Scientist: How does a small helical protein grip a loop-rich surface where acidic side chains mix with lysines and a few greasy patches? The target is a blue (type 1) copper domain-containing protein from Alphaproteobacteria.

Target sequence: MNTSTGPHKCAMRGAFLIATAVTLAEPSARADEMVAVVLADKGMESMRMELSTMQIKPGKVTFNVTNTSQSLVHEFVVVKSDKPIESLLYNEDEKEIKEDALEVVNEIEDIEPGKSGTLTVNLEPGSYILLCNKAGHFKAGMVSHLTVIE

Starting 94-residue minibinder: MSPDEELGELIIREIGRVPDEDKEKFRRKVREFSGNPVFSEALEEILVALLSGEAFRLAEEWYRRARGMPIEDQRAVYALFSEVLKMRKRARRQ

Computed backbone of the complex, before any changes:
């Protein structure tokens, strides 16, 4: 009579545990990402955008954008694009990128000199271009890349 | 209403249909810098340039002038053209 070694130890709990082992292949945790962004310039002569990281996981991301300019208003535009920065269509008369041709995810329109802004978006995997599209600022260097990869 | 604020309203009217939020942000900048002689000069020139379709060329000229100015005057010039060019761009998308 070997009833003590029977199905009692392998019972219904084992089936539930096997089902949970499948979760090893697909953790559902989406980390909230934070990217610090510094907008800096020497007036209209030269500009740069610096990111705390250039690669994040997909999902919810918050951009904390600080405008360190002493004099210029900047904006922060998030574009989904895998195109080279130099291939973006540019309006020479208005000194700006043609946003109508772009997949703009979202933006902070105006960040005053010395001020900060925040932008929270959900980003799918892909390549992103981050830029300021105030007249002349893109050509002055206010642009960077962000890669979103699982 | 100050002379700069009156000019500001003429500029808004010349630009045309834009979101009310954009008009109010521009009005705040006019109030902030009203009485600054550099701001007032640029404001007058903007109205003339809008009537002749030359606002972007005027902005480039003022950006060059601003390089040699005190920081307060640079802020006034850059804020003014940032708001005017934004409103003009948005009006044309209509």
């Amino acid at each position: 009579m070997n009833t003590s070694t029977g199905p009692h130890k392998c019972a219904m709990r084992g089936a539930f545990l096997i089902a949970t082992a499948v979760t090893l292949a697909e953790p559902s945790a989406r980390a909230d990402e934070m990217v610090a962004v510094v907008l800096a310039d020497k007036g209209m002569e030269s500009m740069r955008m610096e990111l705390s990281t250039m690669q994040i996981k997909p999902g919810k991301v918050t951009f904390n954008v600080t405008n360190t300019s002493q004099s210029l208003v900047h904006e922060f535009v998030v574009v989904k694009s895998d195109k080279p920065i130099e291939s973006l269509l540019y309006n020479e008369d208005e000194k700006e990128i043609k946003e109508d041709a772009l997949e703009v995810v979202n933006e902070i329109e105006d960040i005053e000199p010395g001020k900060s802004g925040t932008l929270t978006v959900n980003l799918e995997p892909g390549s992103y271009i981050l830029l300021c599209n105030k007249a002349g600022h893109f050509k002055a260097g206010m642009v960077s890349h962000l890669t979103v990869i699982e | 209403m100050s002379p700069d604020e009156e000019l500001g309203e003429l500029i808004i009217r010349e630009i045309g249909r834009v979101p009310d939020e954009d008009k109010e942000k521009f009005r705040r900048k006019v109030r902030e810098f009203s009485g600054n002689p550099v701001f007032s000069e640029a404001l007058e020139e903007i109205l003339v340039a809008l009537l002749s379709g030359e606002a972007f060329r005027l902005a480039e000229e003022w950006y060059r002038r601003a390089r040699g100015m005190p920081i307060e005057d640079q802020r006034a010039v850059y804020a003014l053209f940032s708001e005017v060019l934004k409103m003009r761009k948005r009006a044309r998308r209509q």

Colleague: Every structure and outcome here is computed rather than measured, so real binding may differ.

Scientist: In binder helix 5, Lys89 packs against the target's Glu96 and forms a salt bridge with it. Is Lys89Tyr predicted to bind more poorly than the start?

Colleague: Yes, far more poorly, and no reliable bound arrangement emerges. Tyrosine cannot supply the positive charge, which probably matters beside this acidic loop. We keep the starting design.

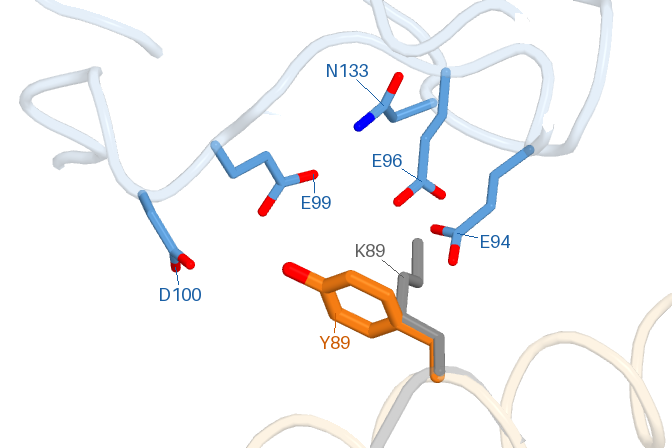
Lys89Tyr laid onto the starting pose near target Glu94 and Glu96, with the old side chain gray, the new one orange and target residues blue. Only one of the repeated predictions is pictured each time, with dashes for its possible hydrogen bonds; some don't hold up in repeat predictions, and the text doesn't count them.

Scientist: Ser82, on the same helix, hydrogen-bonds to target Lys134. Is Ser82Asp predicted to be the better binder?

Colleague: Yes, by a large margin. Asp82 packs against Lys134 and forms a salt bridge with it, which apparently outweighs sitting near the target's negative Asp110. Binder Arg88 also gains a bridge to target Glu94. This becomes the current lead.

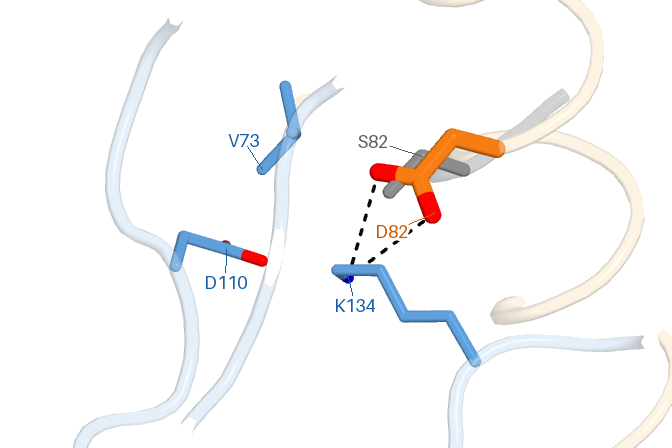
Ser82Asp with target Val73, Asp110 and Lys134.

Scientist: Also in helix 5, Arg75 hydrogen-bonds to the backbone of target Gln70 and rests on Ser71, while Tyr78 covers Met44, Ser71 and Leu72. Tighter or looser after Arg75Lys/Tyr78Gly?

Colleague: Looser, in the prediction, so both swaps are dropped. Lys75 only grazes Gln70 and Ser71, Gly78 hardly reaches Ser71, and binder Lys25 loses its salt bridges. Removing the ring likely costs packing, and glycine can weaken a helix, but either swap could contribute.

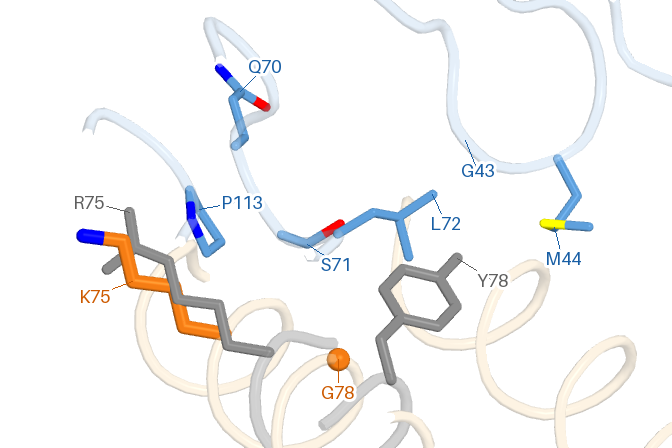
Arg75Lys/Tyr78Gly with target Met44, Gln70, Ser71 and Leu72.

Scientist: Phe56, in helix 4, lies against target Lys95 and Ala135, and Tyr78 still covers its patch. Good or bad for binding: Phe56Met/Tyr78His?

Colleague: Good, as modelled, and this is now the current lead. Met56 keeps those contacts and adds Glu94. His78 gives up Met44 but packs on Ser71 and Leu72, hydrogen-bonding to Ser71's side chain and backbone. Binder Glu60 also pairs with target Lys95. Flexible methionine may fit the loop better, and histidine suits a polar edge, but I can't divide the credit.

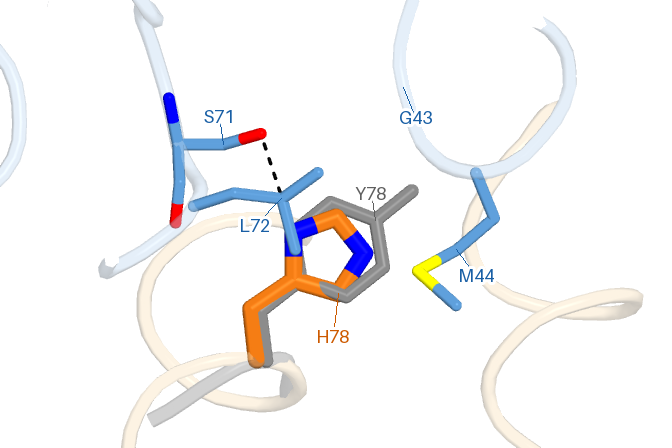
Tyr78His with target Met44, Ser71 and Leu72.

Scientist: Binder Arg28 in helix 2 and Val48 in helix 3 make no lasting target contact. Arg28Ala/Val48Arg: gain, loss or wash?

Colleague: A predicted wash. Neither replacement engages the target, which probably explains it. The current lead stays.

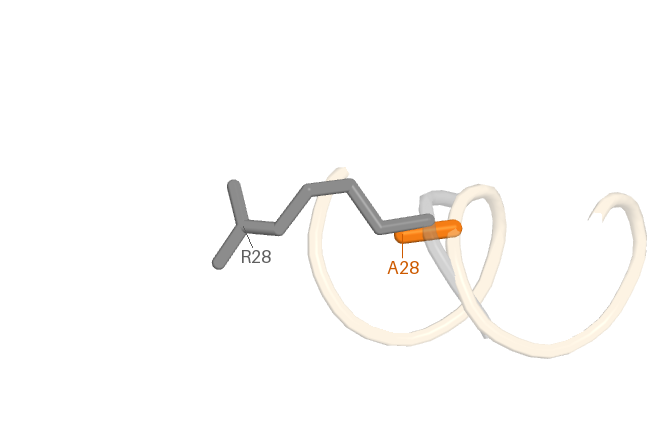
Arg28Ala, with no target residue close enough to draw.

Scientist: Arg67, in helix 4, packs against target Glu45 and forms a salt bridge. Would I regret ordering Arg67Glu?

Colleague: Not really; expected binding is about unchanged. Glu67 only brushes Glu45, so that bridge seems dispensable. The swap isn't adopted.

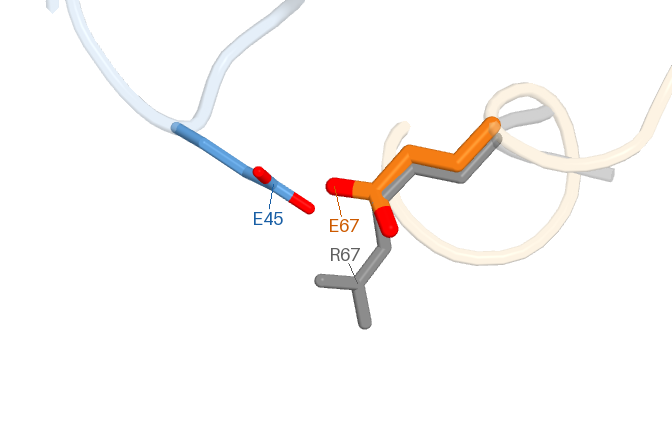
Arg67Glu beside target Glu45.

Scientist: Binder Ile46, in helix 3, has no steady partner on the target. Does Ile46Val make a poorer binder?

Colleague: No, a computed equivalent. The shorter side chain also stays out of the interface, and we retain isoleucine.

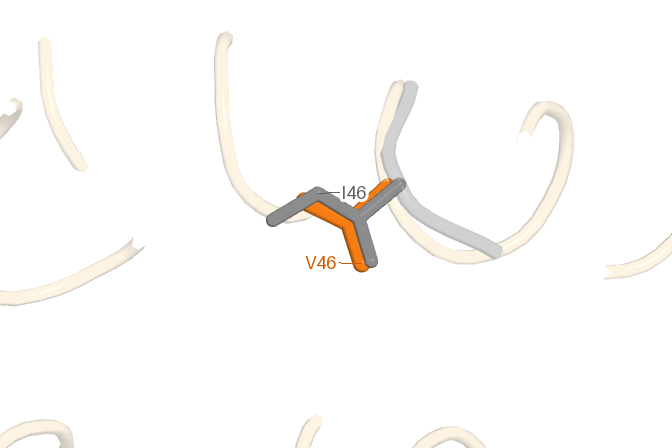
Ile46Val, with no target residue within drawing range.

Scientist: Met56 touches target Glu94, Lys95 and Ala135, and Glu60 pairs with Lys95. Is Met56His/Glu60Trp predicted to do better?

Colleague: No, comparably, so the current lead stands. His56 packs against Glu94 and Lys95 and hydrogen-bonds to the Glu94 backbone. Trp60 spreads over Met44, Lys95, Ala135 and Gly136. The added packing may simply offset the lost salt bridge.

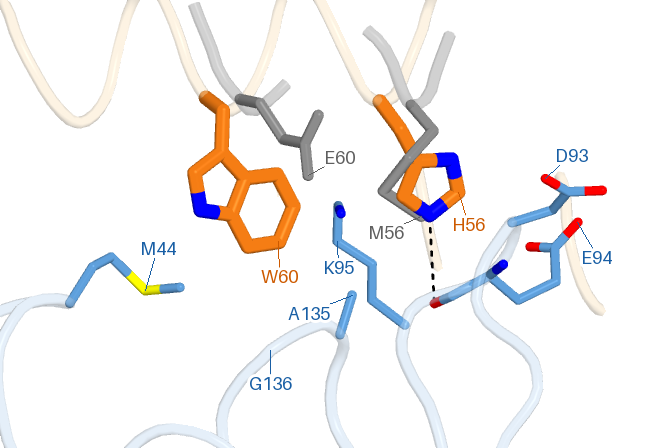
Met56His/Glu60Trp with target Met44, Glu94, Lys95, Ala135 and Gly136.

Scientist: The binder's own Glu45 and Ser52, in helix 3, lack stable target contacts. Tighter or looser after Glu45Asp/Ser52Ala?

Colleague: Neither, by the prediction. Both replacements are modest and find no partner. We leave them behind.

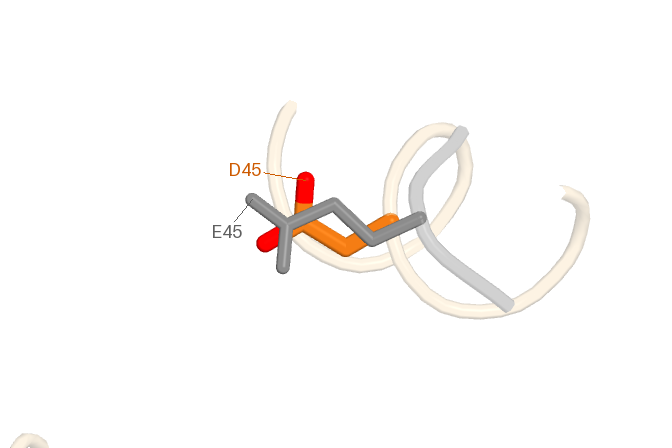
Binder Glu45Asp, with no target residue near enough to show.

Scientist: Arg67 bridges to target Glu45, while Glu83 in helix 5 sits near the like-charged target Asp110. Good or bad: Arg67Glu/Glu83Arg?

Colleague: Neither, as computed, and neither swap is kept. Arg83 forms a salt bridge with Asp110 but approaches the positive Lys134, while Glu67 faces the negative Glu45. Attraction and repulsion may roughly cancel.

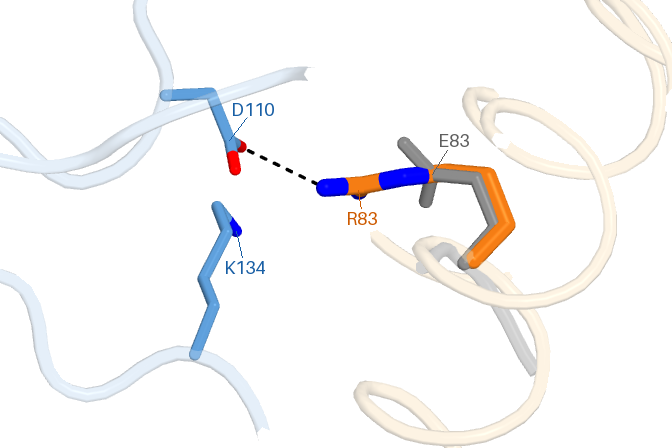
Glu83Arg with target Asp110 and Lys134.

Scientist: Lys86, in helix 5, pairs with target Asp110, and Arg67 with Glu45. Gain, loss or wash for Arg67Phe/Lys86Glu?

Colleague: A large predicted loss, so the current lead holds. Phe67 still rests on Glu45, but Glu86 finds no stable partner, and binder Arg90 loses its bridge to target Glu109. Since position 67 tolerates losing its positive charge, I suspect the reversal beside Asp110, though neither swap is tested alone.

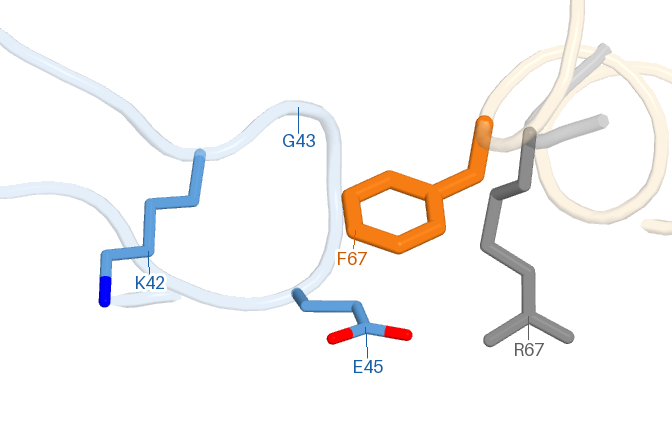
Arg67Phe with target Lys42, Gly43 and Glu45.

Scientist: Binder Ser40, in helix 3, has no regular target contact, and Arg67 has its Glu45 bridge. Would I regret Ser40His/Arg67Glu?

Colleague: Not really; modelled binding holds level. His40 stays clear and Glu67 just grazes target Met44, again suggesting that the bridge is optional. Nothing carries forward.

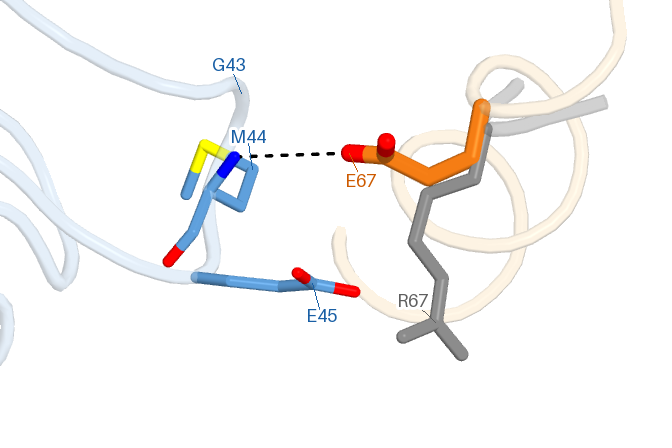
Arg67Glu with target Gly43, Met44 and Glu45.

Scientist: Met56 nestles against target Glu94, Lys95 and Ala135, and Arg67 against Glu45. Is Met56Lys/Arg67Met a poorer binder?

Colleague: Yes, predicted far poorer, and we discard it. No trustworthy pose emerges, so contacts can't explain why. Lysine at 56 might be repelled by Lys95 or resist burial, but Met67 could share the blame.

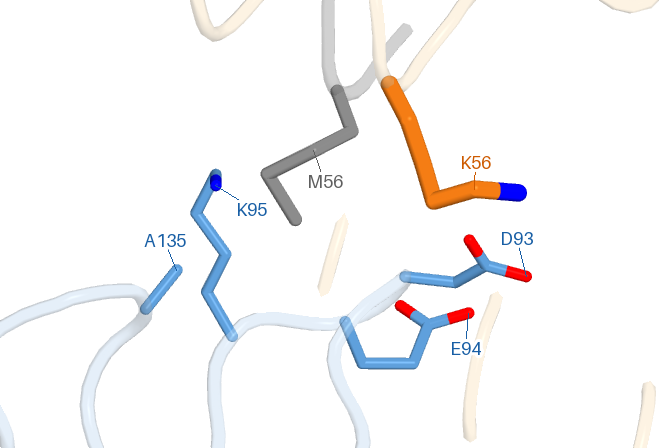
Met56Lys with target Asp93, Glu94, Lys95 and Ala135.

Scientist: Binder Glu6, in helix 1, makes no sustained target contact. Is Glu6Arg predicted to be better?

Colleague: No, comparable, so it isn't kept. Arg6 finds no partner either. Extra positive charge away from the interface seems to offer little, even against an acidic site.

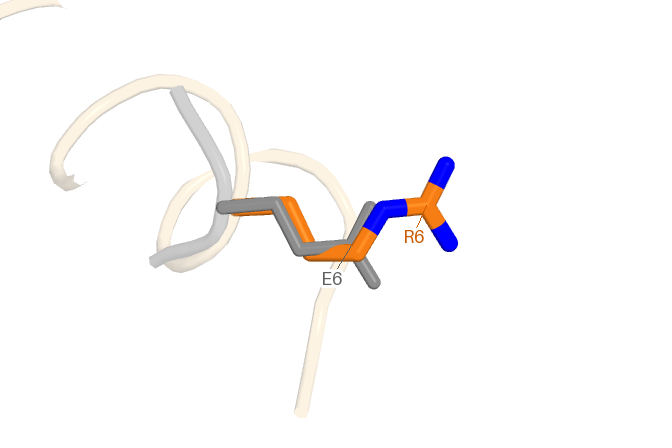
Glu6Arg, with no target residue close enough to appear.

Scientist: Lys25, in helix 2, bridges to target Asp110, and Arg88, in helix 5, to Glu94. Tighter or looser after Lys25Ala/Arg88Lys?

Colleague: Neither, in the model, and the current lead remains. Both bridges disappear, but binder Arg92 now packs on Glu94 and pairs with Glu96. Neighboring basic residues probably cover the loss.

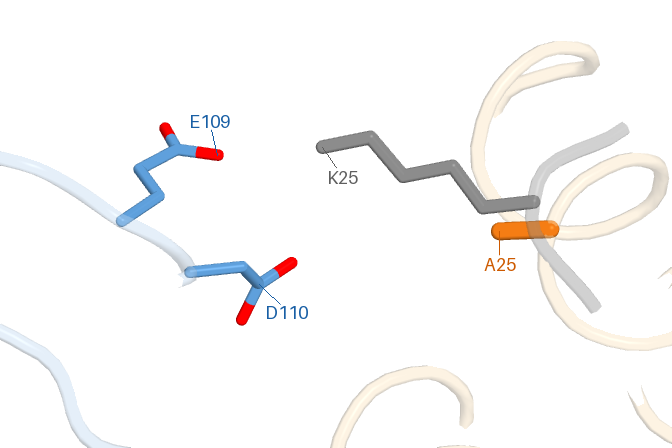
Lys25Ala with target Glu109 and Asp110.

Scientist: Lys29, in helix 2, pairs with target Glu112, while Gln74, in helix 5, skims Ser71. Good or bad: Lys29Tyr/Gln74Leu?

Colleague: Bad for predicted binding, so we pass. Tyr29 packs against and hydrogen-bonds to Glu112, and Leu74 contacts Ser71 and Leu72. However, the binder shifts: its Trp62 meets Met44 and Leu72, while Met56 loses Glu94, Lys95 and Ala135. The new contacts apparently don't repay that loss and the missing salt bridge.

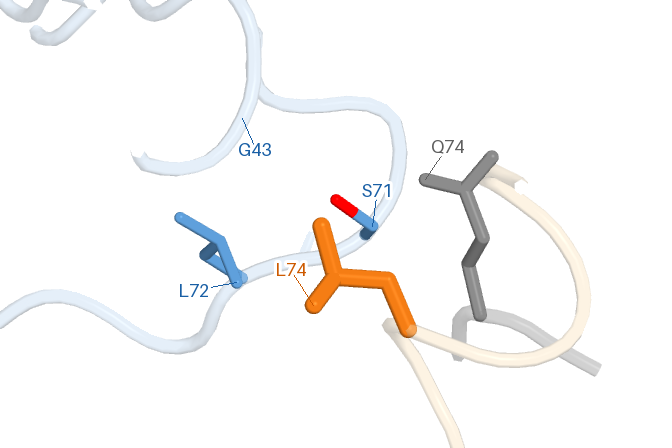
Gln74Leu with target Gly43, Ser71 and Leu72.

Scientist: Asp22, in helix 2, lies near the target's similarly charged Glu109. His78 hydrogen-bonds to Ser71 and packs there and on Leu72. Gain, loss or wash for Asp22Asn/His78Phe?

Colleague: An expected wash, and not adopted. Asn22 removes the like-charge pairing, while Phe78 covers Met44, Ser71 and Leu72. Broader ring packing may stand in for the hydrogen bonds.

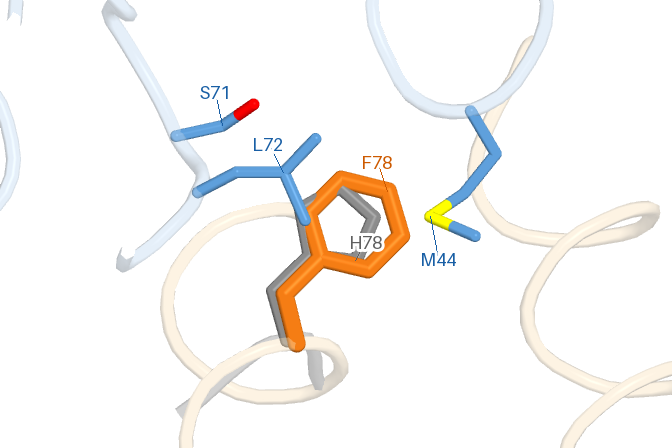
His78Phe with target Met44, Ser71 and Leu72.

Scientist: With Arg67 paired to target Glu45 and His78 on Ser71 and Leu72, would I regret Arg67Glu/His78Tyr?

Colleague: Not really; predicted binding is much the same, and the current lead stays. Glu67 touches Glu45 despite their matching charges, and Tyr78 regains Met44. Tolerating tyrosine here hints that Met56 contributed to the earlier gain, although no design isolates it.

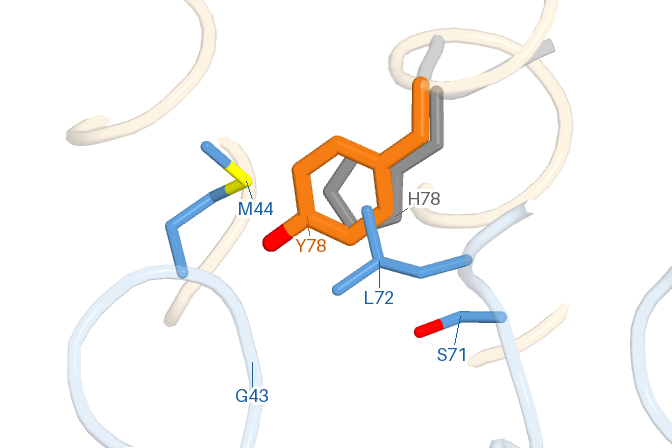
His78Tyr with target Met44, Ser71 and Leu72.

Scientist: Which design comes out best overall?

Colleague: Phe56Met/Tyr78His/Ser82Asp, predicted to bind far better than the start, with a confidently modelled interface.

Final sequence: MSPDEELGELIIREIGRVPDEDKEKFRRKVREFSGNPVFSEALEEILVALLSGEAMRLAEEWYRRARGMPIEDQRAVHALFDEVLKMRKRARRQ

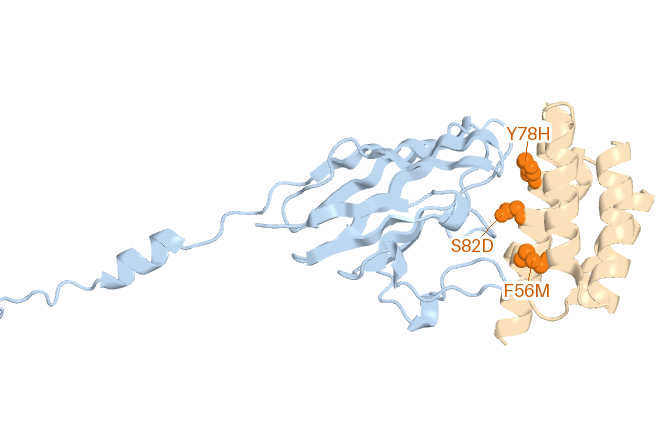
The final complex, with the target pale blue, the binder pale orange and side chains that differ from the start as orange spheres.

Scientist: So what does this target want from a binder?

Colleague: The predictions favor a helix 5 that matches charges locally: aspartate at 82 for target Lys134, lysine at 89 for Glu96, and probably a positive residue at 86 for Asp110. They favor a ring at binder position 78 over target Ser71 and Leu72, whether histidine, phenylalanine or tyrosine, and an uncharged side chain such as methionine at 56 against the Glu94–Lys95 loop.

The bridges from binder positions 25, 67 and 88 look dispensable, and swaps away from the interface change little. Avoid tyrosine at 89. On the less certain evidence of paired swaps, also avoid glutamate at 86, lysine at 56, glycine at 78 alongside lysine at 75, and new packing that pulls Met56 off its loop.